Mutating a minibinder against a JAB1/MPN/MOV34 protein

The target is the JAB1/MPN/MOV34 metalloenzyme domain-containing protein from Tistrella.

Target sequence: MIRAPRVTIRPAAMRAAVDTVEAAYPAEGCGLLLGHARADGIEVTETVASINLAPDPRRAFEIDPALRLRLQRRSREDGTAPVIGLYHGHPDMAAAPSAADLAGAWEAGLIWVIFRVEDGQMIEARCWQLAADGSCFTEGLLRVGEGRPAAYGPPRPVEP

Starting binder sequence: MRPVNEFDDPELHRALRILLQLQAAGAVEEHRDEDGRPYYIAEHPDYTFSYAPKEEDGEEYIAVVIRAADGRQSYIRV

Backbone model:
């Protein structure tokens, strides 16, 4: 039985990612998803914007690899959440992986959040996961909400 | 005497992306220096990588040395 990935992204992380992809329009905004894989799904606790290093940022994205390495180090030093995925905006295109996205994808297991952005406004967000062999993406279920594992201490009630 | 960074930005970014790919593929070898501290070697046809955790003045970083096949080198702190 194959399960679609279930992804919960915190509201502040979602807002930061949406702000990035909207501000980049008509280019592809992009960044990294930080969080944890749990038994019952994936929690995204922070998003960090990246400059888009692609030569043609209106049609492609490339995450800054130095940012990836800095976040790996930060997670080791202070226990902040590791990188578990990436996001990018699709200006005037579907919130689904393009052929170029699949051709450029190399890291199996990452969560991808893809935003459809029209006229500088995000209108749809969907999430995807690259198969272990890199051959295709599987669509997941994306929710915005607060998720706090017990290991982070007792939660306070969150406002809706 | 040696230049600290002989790569332009596009080449540096490409090399670091290759390092990330090698890490993800498990193609990184752990070694120990004379003091028992770990350092890591990763090899690719275009670049050889050597990196290690470091601490200076209370600041922690990863020092990365990148050697291109043509002999050019770059050093970066991450």
């Amino acid at each position: 039985m194959i399960r679609a990935p279930r992804v919960t992204i915190r509201p502040a992380a979602m807002r930061a990612a949406v702000d990035t992809v909207e501000a980049a329009y008509p280019a592809e905004g992009c960044g990294l998803l930080l969080g944890h894989a749990r038994a019952d799904g994936i929690e995204v606790t922070e998003t960090v914007a990246s400059i888009n290093l692609a030569p043609d940022p209106r049609r492609a994205f490339e995450i800054d690899p130095a940012l990836r390495l800095r976040l790996q180090r930060r997670s080791r030093e202070d226990g902040t959440a590791p990188v578990i995925g990436l996001y990018h905006g699709h200006p005037d295109m579907a919130a689904a992986p393009s052929a170029a996205d699949l051709a450029g994808a190399w890291e199996a297991g990452l969560i991808w959040v893809i935003f459809r952005v029209e006229d500088g406004q995000m209108i749809e967000a969907r999430c995807w996961q690259l198969a272990a062999d890199g051959s295709c993406f599987t669509e997941g279920l994306l929710r915005v909400g607060e998720g706090r594992p017990a290991a982070y201490g007792p939660p306070r009630p969150v406002e809706p | 005497m040696r230049p600290v960074n002989e790569f332009d930005d596009p080449e540096l970014h490409r090399a670091l992306r290759i390092l990330l790919q090698l890490q993800a593929a498990g193609a990184v070898e752990e070694h120990r220096d004379e003091d028992g501290r770990p350092y890591y070697i990763a090899e690719h046809p275009d670049y050889t990588f050597s990196y290690a955790p470091k601490e200076e003045d209370g600041e922690e970083y990863i020092a990365v040395v990148i050697r291109a096949a043509d002999g050019r080198q770059s050093y970066i702190r991450v």

None of these binders has been made or assayed, so every structure and outcome is a computed prediction.

1. The first candidate mutates binder His13 to Arg and Ala24 to Leu, and scores far below the starting design, which is the initial reference. His13 rests against target Leu53 and Pro65, while Ala24 grazes target Trp106. The mutant cannot be placed reliably on the target. Either larger side chain may disturb the fit of the binder's first helix.

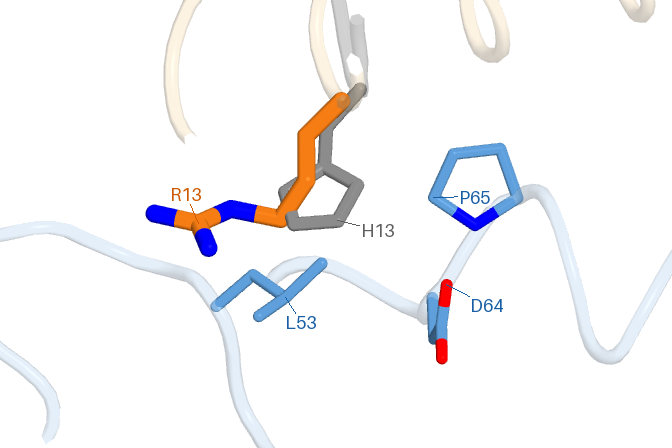
Binder His13 to Arg, with the old side chain gray, the new one orange, and target Leu53, Asp64 and Pro65 blue. In every panel, a dashed line is a polar contact in that particular model; the text goes by what most predictions agree on, which may be fewer bonds.

2. Mutating His13 to Val, Arg17 to Glu and Leu20 to His gives a large predicted loss. In the reference, Arg17 forms a salt bridge with target Glu62, and Leu20 nestles among target Pro65, Arg68, Leu69 and Trp106. No dependable complex emerges, plausibly because an acid would face another acid and a polar ring would enter a largely hydrophobic patch.

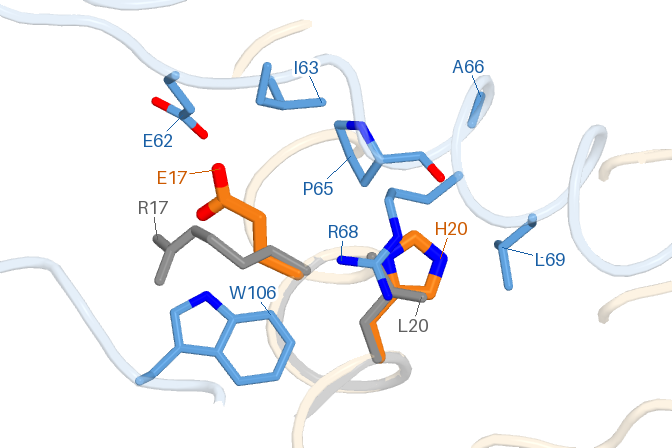
Leu20 to His and Arg17 to Glu, overlaid on the reference pose near target Glu62, Pro65, Leu69 and Trp106.

3. Leu20 to Lys alone is predicted to be very harmful. The binder no longer has a well-defined position on the target. Lysine would probably have to bury its charge in the patch that leucine fills, close to the equally positive target Arg68.

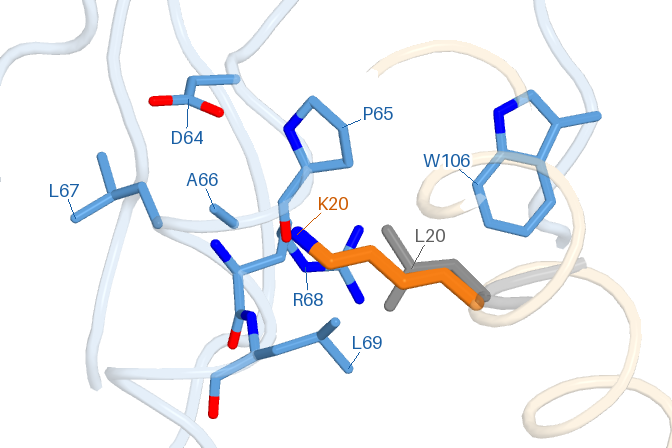
Leu20 to Lys, overlaid on the reference pose among target Pro65, Arg68, Leu69 and Trp106.

4. With Glu60 to Thr, in the fourth strand, the binder is predicted to bind more tightly. Glu60 makes a backbone hydrogen bond to target Arg73 but holds its negative charge near target Glu77. Threonine keeps that bond and adds one to Glu77, apparently turning repulsion into attraction. This candidate becomes the reference.

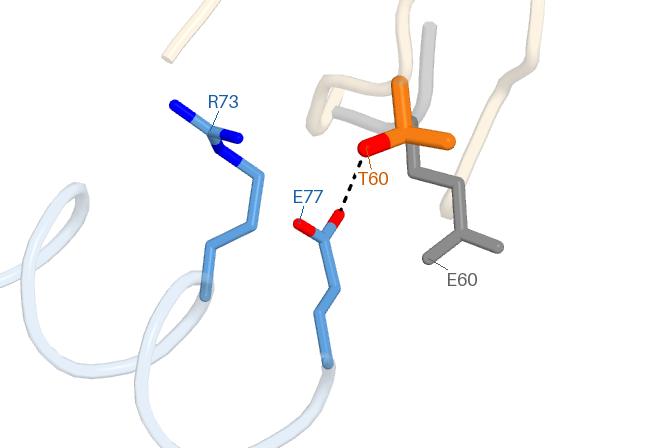
Glu60 to Thr beside target Arg73 and Glu77.

5. Gln23 to Ile, Thr60 to Pro and Tyr61 to His together are far inferior by the score. Isoleucine cannot make glutamine's hydrogen bond to target Gln72, and proline gives up threonine's bonds to target Arg73 and Glu77. Binder position 61 only brushes Arg73 either way. The lost bonds are a likely cause, and proline may also distort the strand.

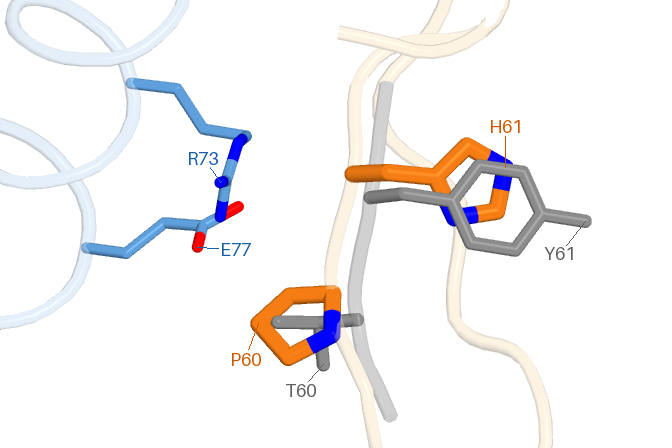
Thr60 to Pro and Tyr61 to His near target Arg73 and Glu77.

6. Next come Leu16 to Phe, Leu19 to Met and Leu20 to Val, for a large predicted loss. Leu16 lies against target Pro65 and Ala66, Leu19 skims target Leu69, and Leu20 fills its patch. All remain hydrophobic, yet the mutant's placement is uncertain, which suggests that shape matters on this helix face too.

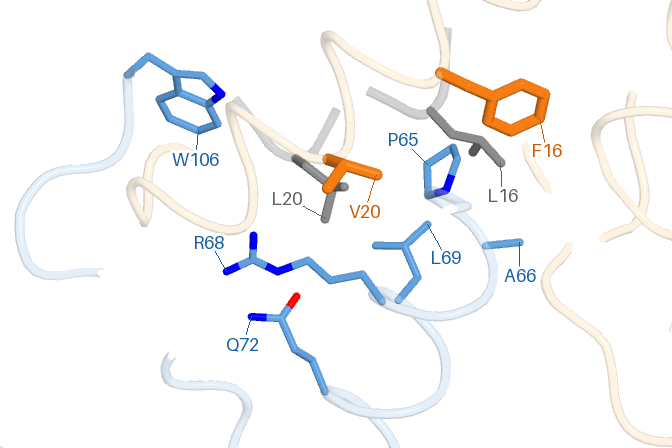
Leu20 to Val and Leu16 to Phe with target Pro65, Ala66, Leu69 and Trp106.

7. A candidate with Arg17 to Ala and Ile62 to Lys is predicted to bind more weakly. Alanine forfeits the salt bridge to target Glu62. On the binder's fourth strand, Lys62 leans on target Arg73 as isoleucine does, but brings like charges together. Binder Thr60 also loses its bonds to target Arg73 and Glu77, so both sites could contribute.

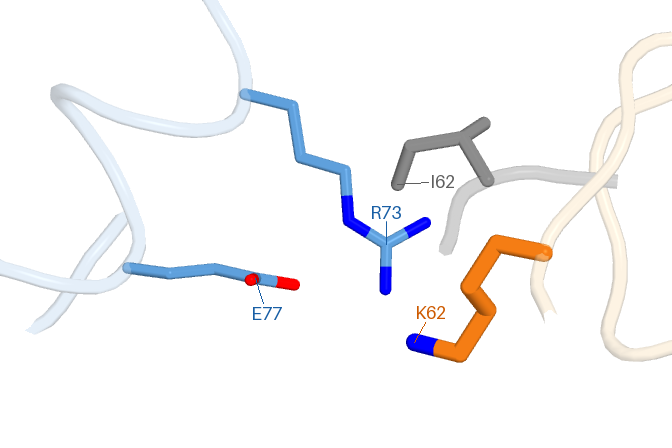
Ile62 to Lys next to target Arg73 and Glu77.

8. Combining Gln23 to Asn, Tyr61 to Asp and Ile62 to Tyr scores far below the reference. The shorter Asn23 hardly reaches target Gln72 and loses that hydrogen bond, while binder Thr60 loses its bond to target Glu77. Both new strand residues contact target Arg73, but this seems insufficient to compensate.

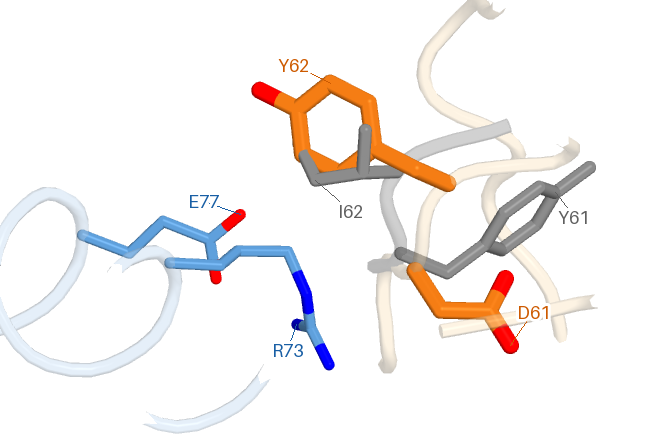
Ile62 to Tyr and Tyr61 to Asp with target Arg73 and Glu77.

9. Leu20 to Tyr, by itself, is predicted to weaken binding greatly. Leucine's contacts with target Pro65, Arg68, Leu69 and Trp106 give way to an unreliable model of the complex. Tyrosine is uncharged, so the patch probably also resists extra bulk or a polar tip.

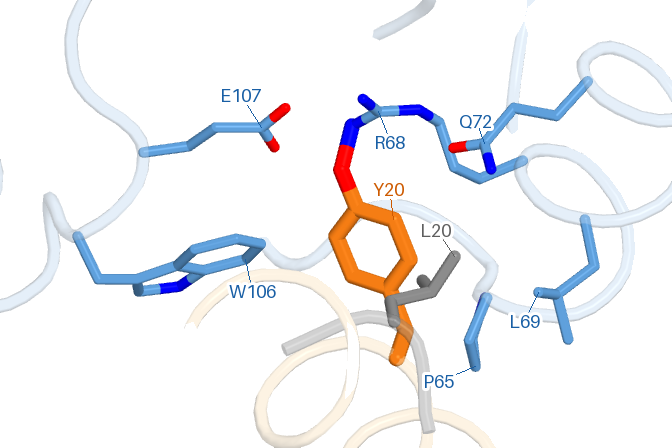
Leu20 to Tyr among target Pro65, Arg68, Leu69 and Trp106.

10. Pairing His13 to Arg with Tyr61 to His is far inferior by the score. Arg13 meets target Leu53 just as histidine does, and binder position 61 stays at the fringe of target Arg73. The contacts do not explain this result.

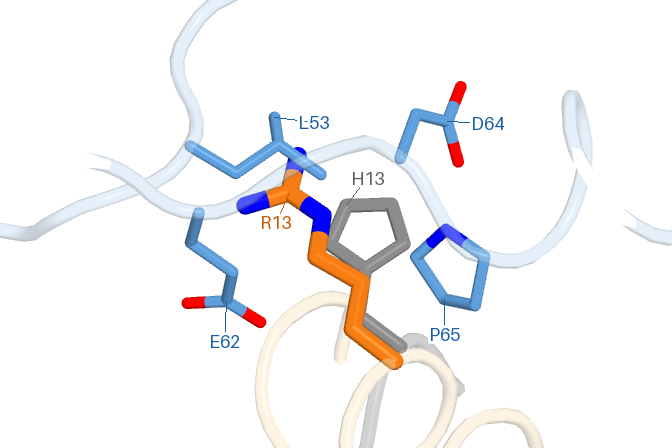
His13 to Arg near target Leu53, Glu62, Asp64 and Pro65.

11. Ile62 to Phe and Val78 to Leu bring a large predicted gain. Where isoleucine touches only target Arg73, the ring spreads across target Gln72, Arg73 and Arg76. In the fifth strand, Leu78 keeps the contact with target Leu69 and the backbone bond to Arg73, while trading target Arg70 for Ala66. Binder Tyr40 gains a hydrogen bond to target Arg76, and Thr60 settles against target Glu77. Fuller coverage of the target helix is a plausible reason, though neither mutation is isolated. Both enter the reference.

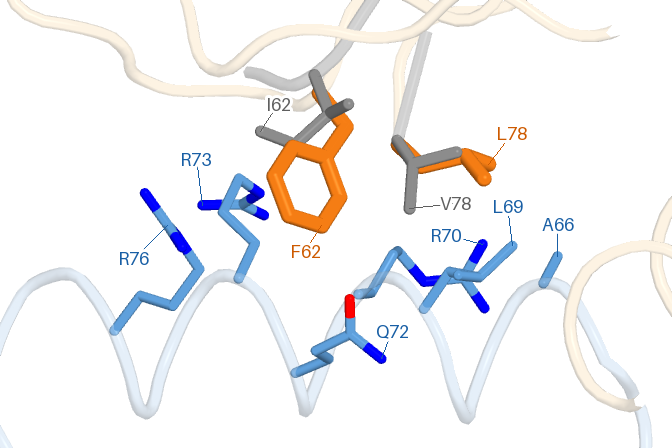
Val78 to Leu and Ile62 to Phe along target Ala66, Leu69, Gln72, Arg73 and Arg76.

12. Glu6 to Asp is predicted to be harmless, scoring about level with the reference. Neither acid makes lasting contact with the target from this binder loop, which probably explains the indifference. The mutation is not kept.

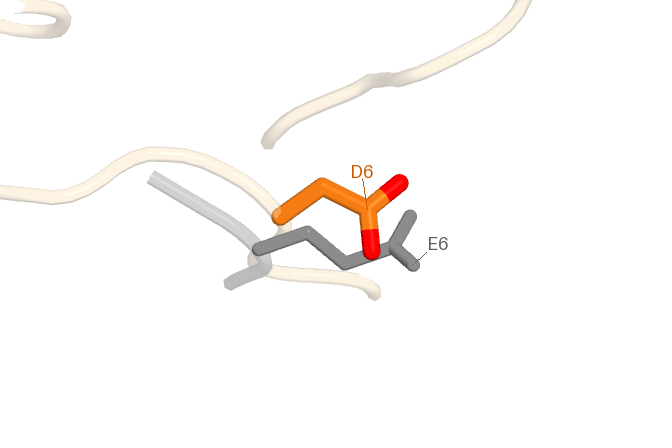
Glu6 to Asp, with no target residue near enough to draw.

13. With Leu19 to Met and Pro53 to Glu, the binder is predicted to bind much more weakly. Methionine preserves leucine's contact with target Leu69. In the third strand, Pro53 lightly touches target Arg76, whereas glutamate ends up near target Glu77, where repulsion is likely. Binder Tyr40 loses its bond to Arg76, and a new backbone bond from binder Arg77 to target Arg70 does not appear to offset the changes.

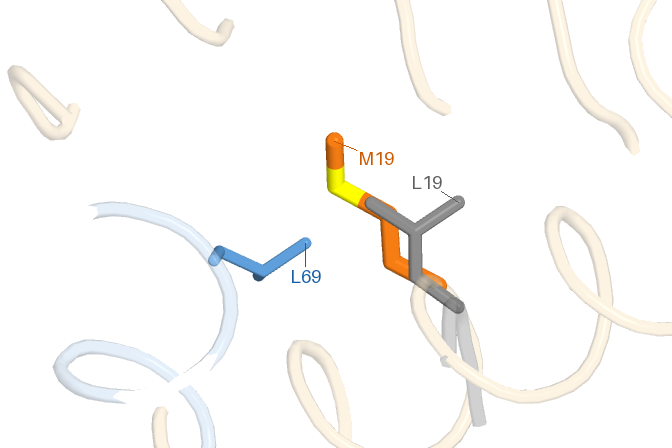
Leu19 to Met beside target Leu69.

14. Mutating Leu19 to Thr and Leu20 to Gln is predicted to be very harmful. Both leucines cover target Leu69, and with polar replacements no trustworthy binding arrangement is found. Loss of hydrophobic surface is the natural inference.

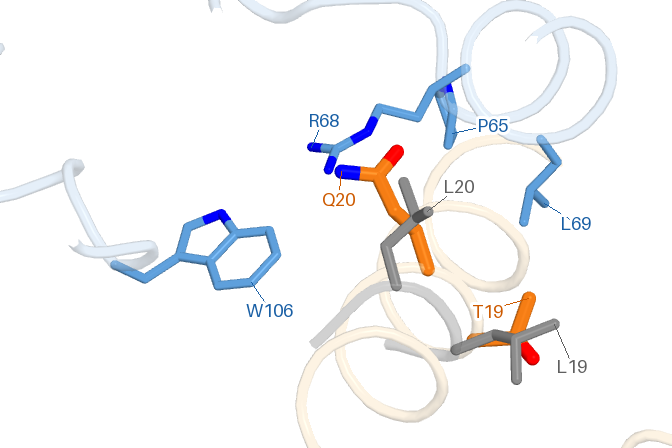
Leu20 to Gln and Leu19 to Thr facing target Pro65, Arg68, Leu69 and Trp106.

15. The candidate carrying Thr60 to Tyr, Tyr61 to Asp and Leu78 to Met scores far below the reference. Threonine's bonds to target Arg73 and Glu77 vanish, and neither Tyr60 nor Asp61 holds a stable contact. Met78 lies against target Leu69, Arg70 and Arg73 but lacks leucine's backbone bond. Binder Phe62 also leaves Arg73 and Tyr40 loses its bond to target Arg76, suggesting that the sheet loosens broadly.

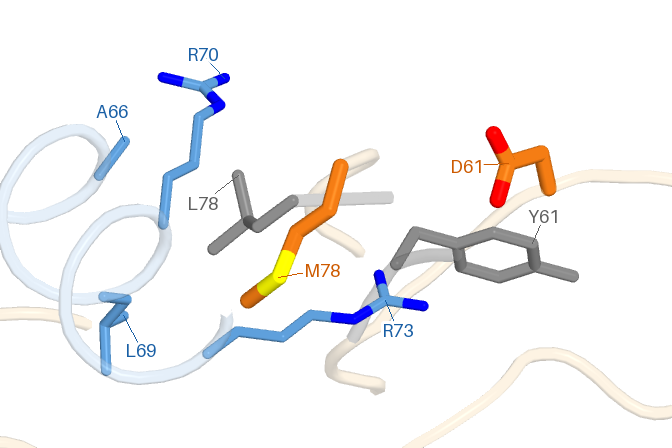
Leu78 to Met and Tyr61 to Asp with target Ala66, Leu69, Arg70 and Arg73.

16. Leu16 to Ala alone causes a large predicted loss. Leucine spans target Pro65, Ala66 and Leu69, and without it the binder cannot be positioned with confidence. A methyl group is presumably too small to cover this nonpolar surface.

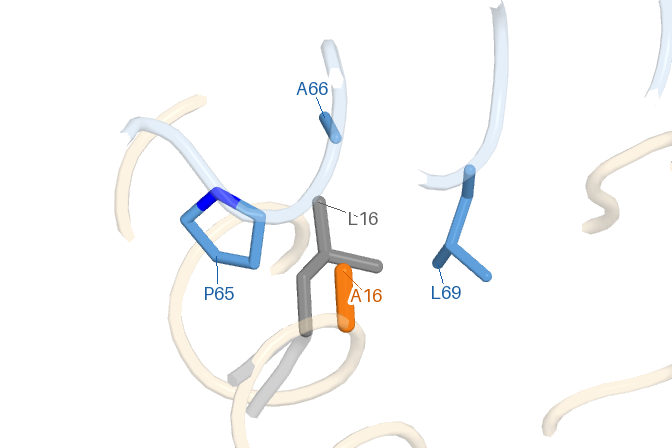
Leu16 to Ala opposite target Pro65, Ala66 and Leu69.

17. Pro53 to Asp, Thr60 to Lys and Phe62 to Leu are together superior by the score. Asp53 turns a glancing contact with target Arg76 into a salt bridge, although binder Tyr40 loses its bond there. Lys60 retains the backbone bond to target Arg73 and lies against target Glu77, without threonine's other hydrogen bonds. Leu62 exchanges the ring's contacts for target Leu69. Aspartate may place its charge better than the longer glutamate of candidate 13, but the accompanying mutations differ, so credit cannot be assigned. All three pass into the reference.

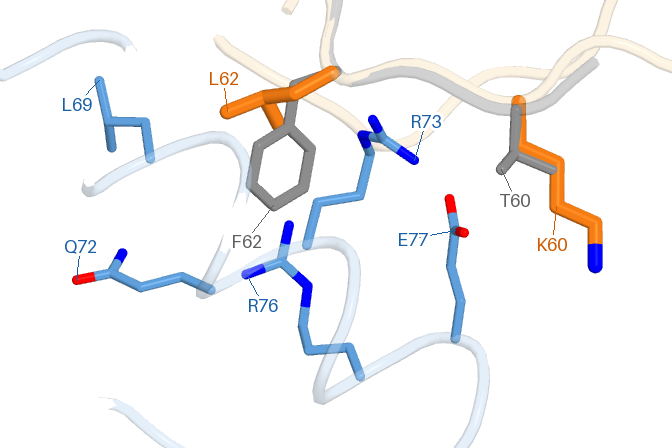
Phe62 to Leu and Thr60 to Lys near target Leu69, Arg73, Arg76 and Glu77.

18. Glu43 to Arg with Tyr61 to Phe leaves predicted binding about unchanged. Position 43, in the binder's second strand, has no persistent target contact with either charge, and Phe61 only skims target Arg73, as tyrosine does. Binder Leu78 loses a contact with target Arg70 at little apparent cost. The reference stays.

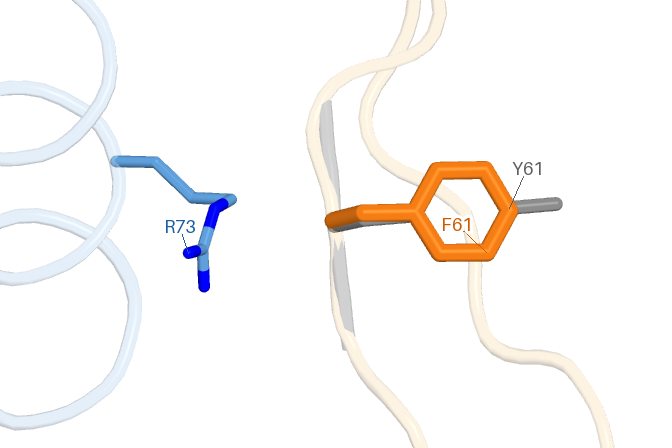
Tyr61 to Phe beside target Arg73.

19. Mutating Leu20 to Phe, Lys60 to Asp and Leu62 to Asp gives a large predicted loss. Phe20 reaches the same target residues as leucine, but both aspartates disengage, giving up contacts with target Leu69, Arg73 and Glu77. The helix seems to shift: binder His13 gains a hydrogen bond to target Glu62, Arg17 trades its salt bridge for contact with target Trp106, and Leu16 leaves target Ala66 and Leu69. The ring, the acids or both could be responsible.

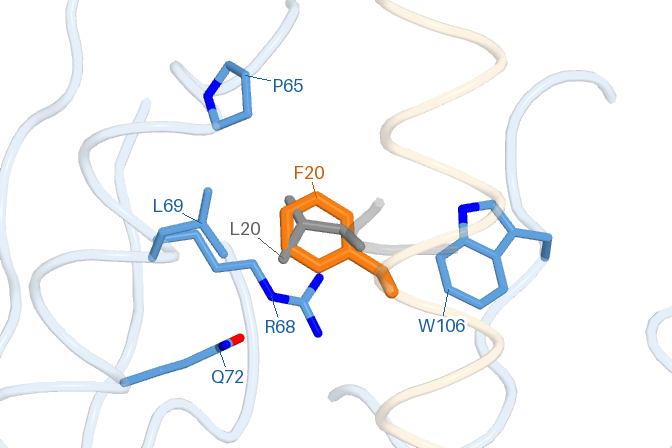
Leu20 to Phe among target Pro65, Arg68, Leu69 and Trp106.

The best design overall is candidate 17, which scores far above the start and has a confidently predicted interface. Its net mutations are Pro53 to Asp, Glu60 to Lys, Ile62 to Leu and Val78 to Leu.

Final binder sequence: MRPVNEFDDPELHRALRILLQLQAAGAVEEHRDEDGRPYYIAEHPDYTFSYADKEEDGEKYLAVVIRAADGRQSYIRL

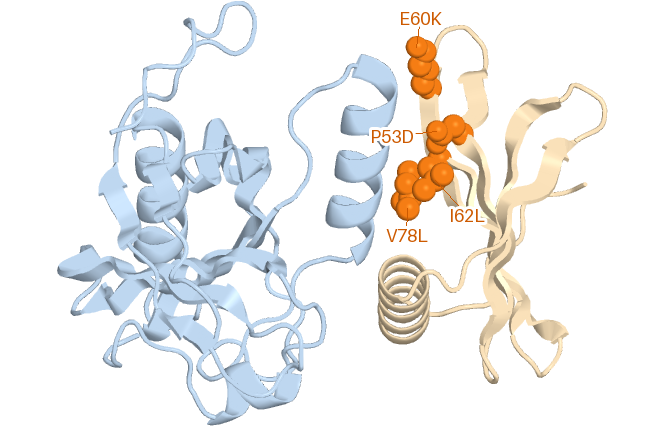
The whole final complex, with the target pale blue, the binder pale orange and side chains that differ from the start as orange spheres.

The predictions favor a binder helix that lays leucines over target Pro65, Ala66, Leu69 and Trp106. Binder Leu16 and Leu20 have the clearest support, since shrinking the former or putting lysine or tyrosine at the latter is enough for a large predicted loss. Around them, the favored designs keep His13 against target Leu53, Leu19 against target Leu69, Arg17 paired with target Glu62, and Gln23 bonded to target Gln72, although that evidence comes from combined mutations.

On the binder's sheet, the predictions favor hydrophobic side chains at 62 (leucine or phenylalanine) and 78 (leucine), with backbone bonds from positions 60 and 78 to target Arg73. Threonine suits position 60, as does lysine in the final combination, where Asp53 pairs with target Arg76. They argue against acids near target Glu77, positive charge at binder position 62, polar residues in the leucine patch, and combinations that pull the fourth strand off the target.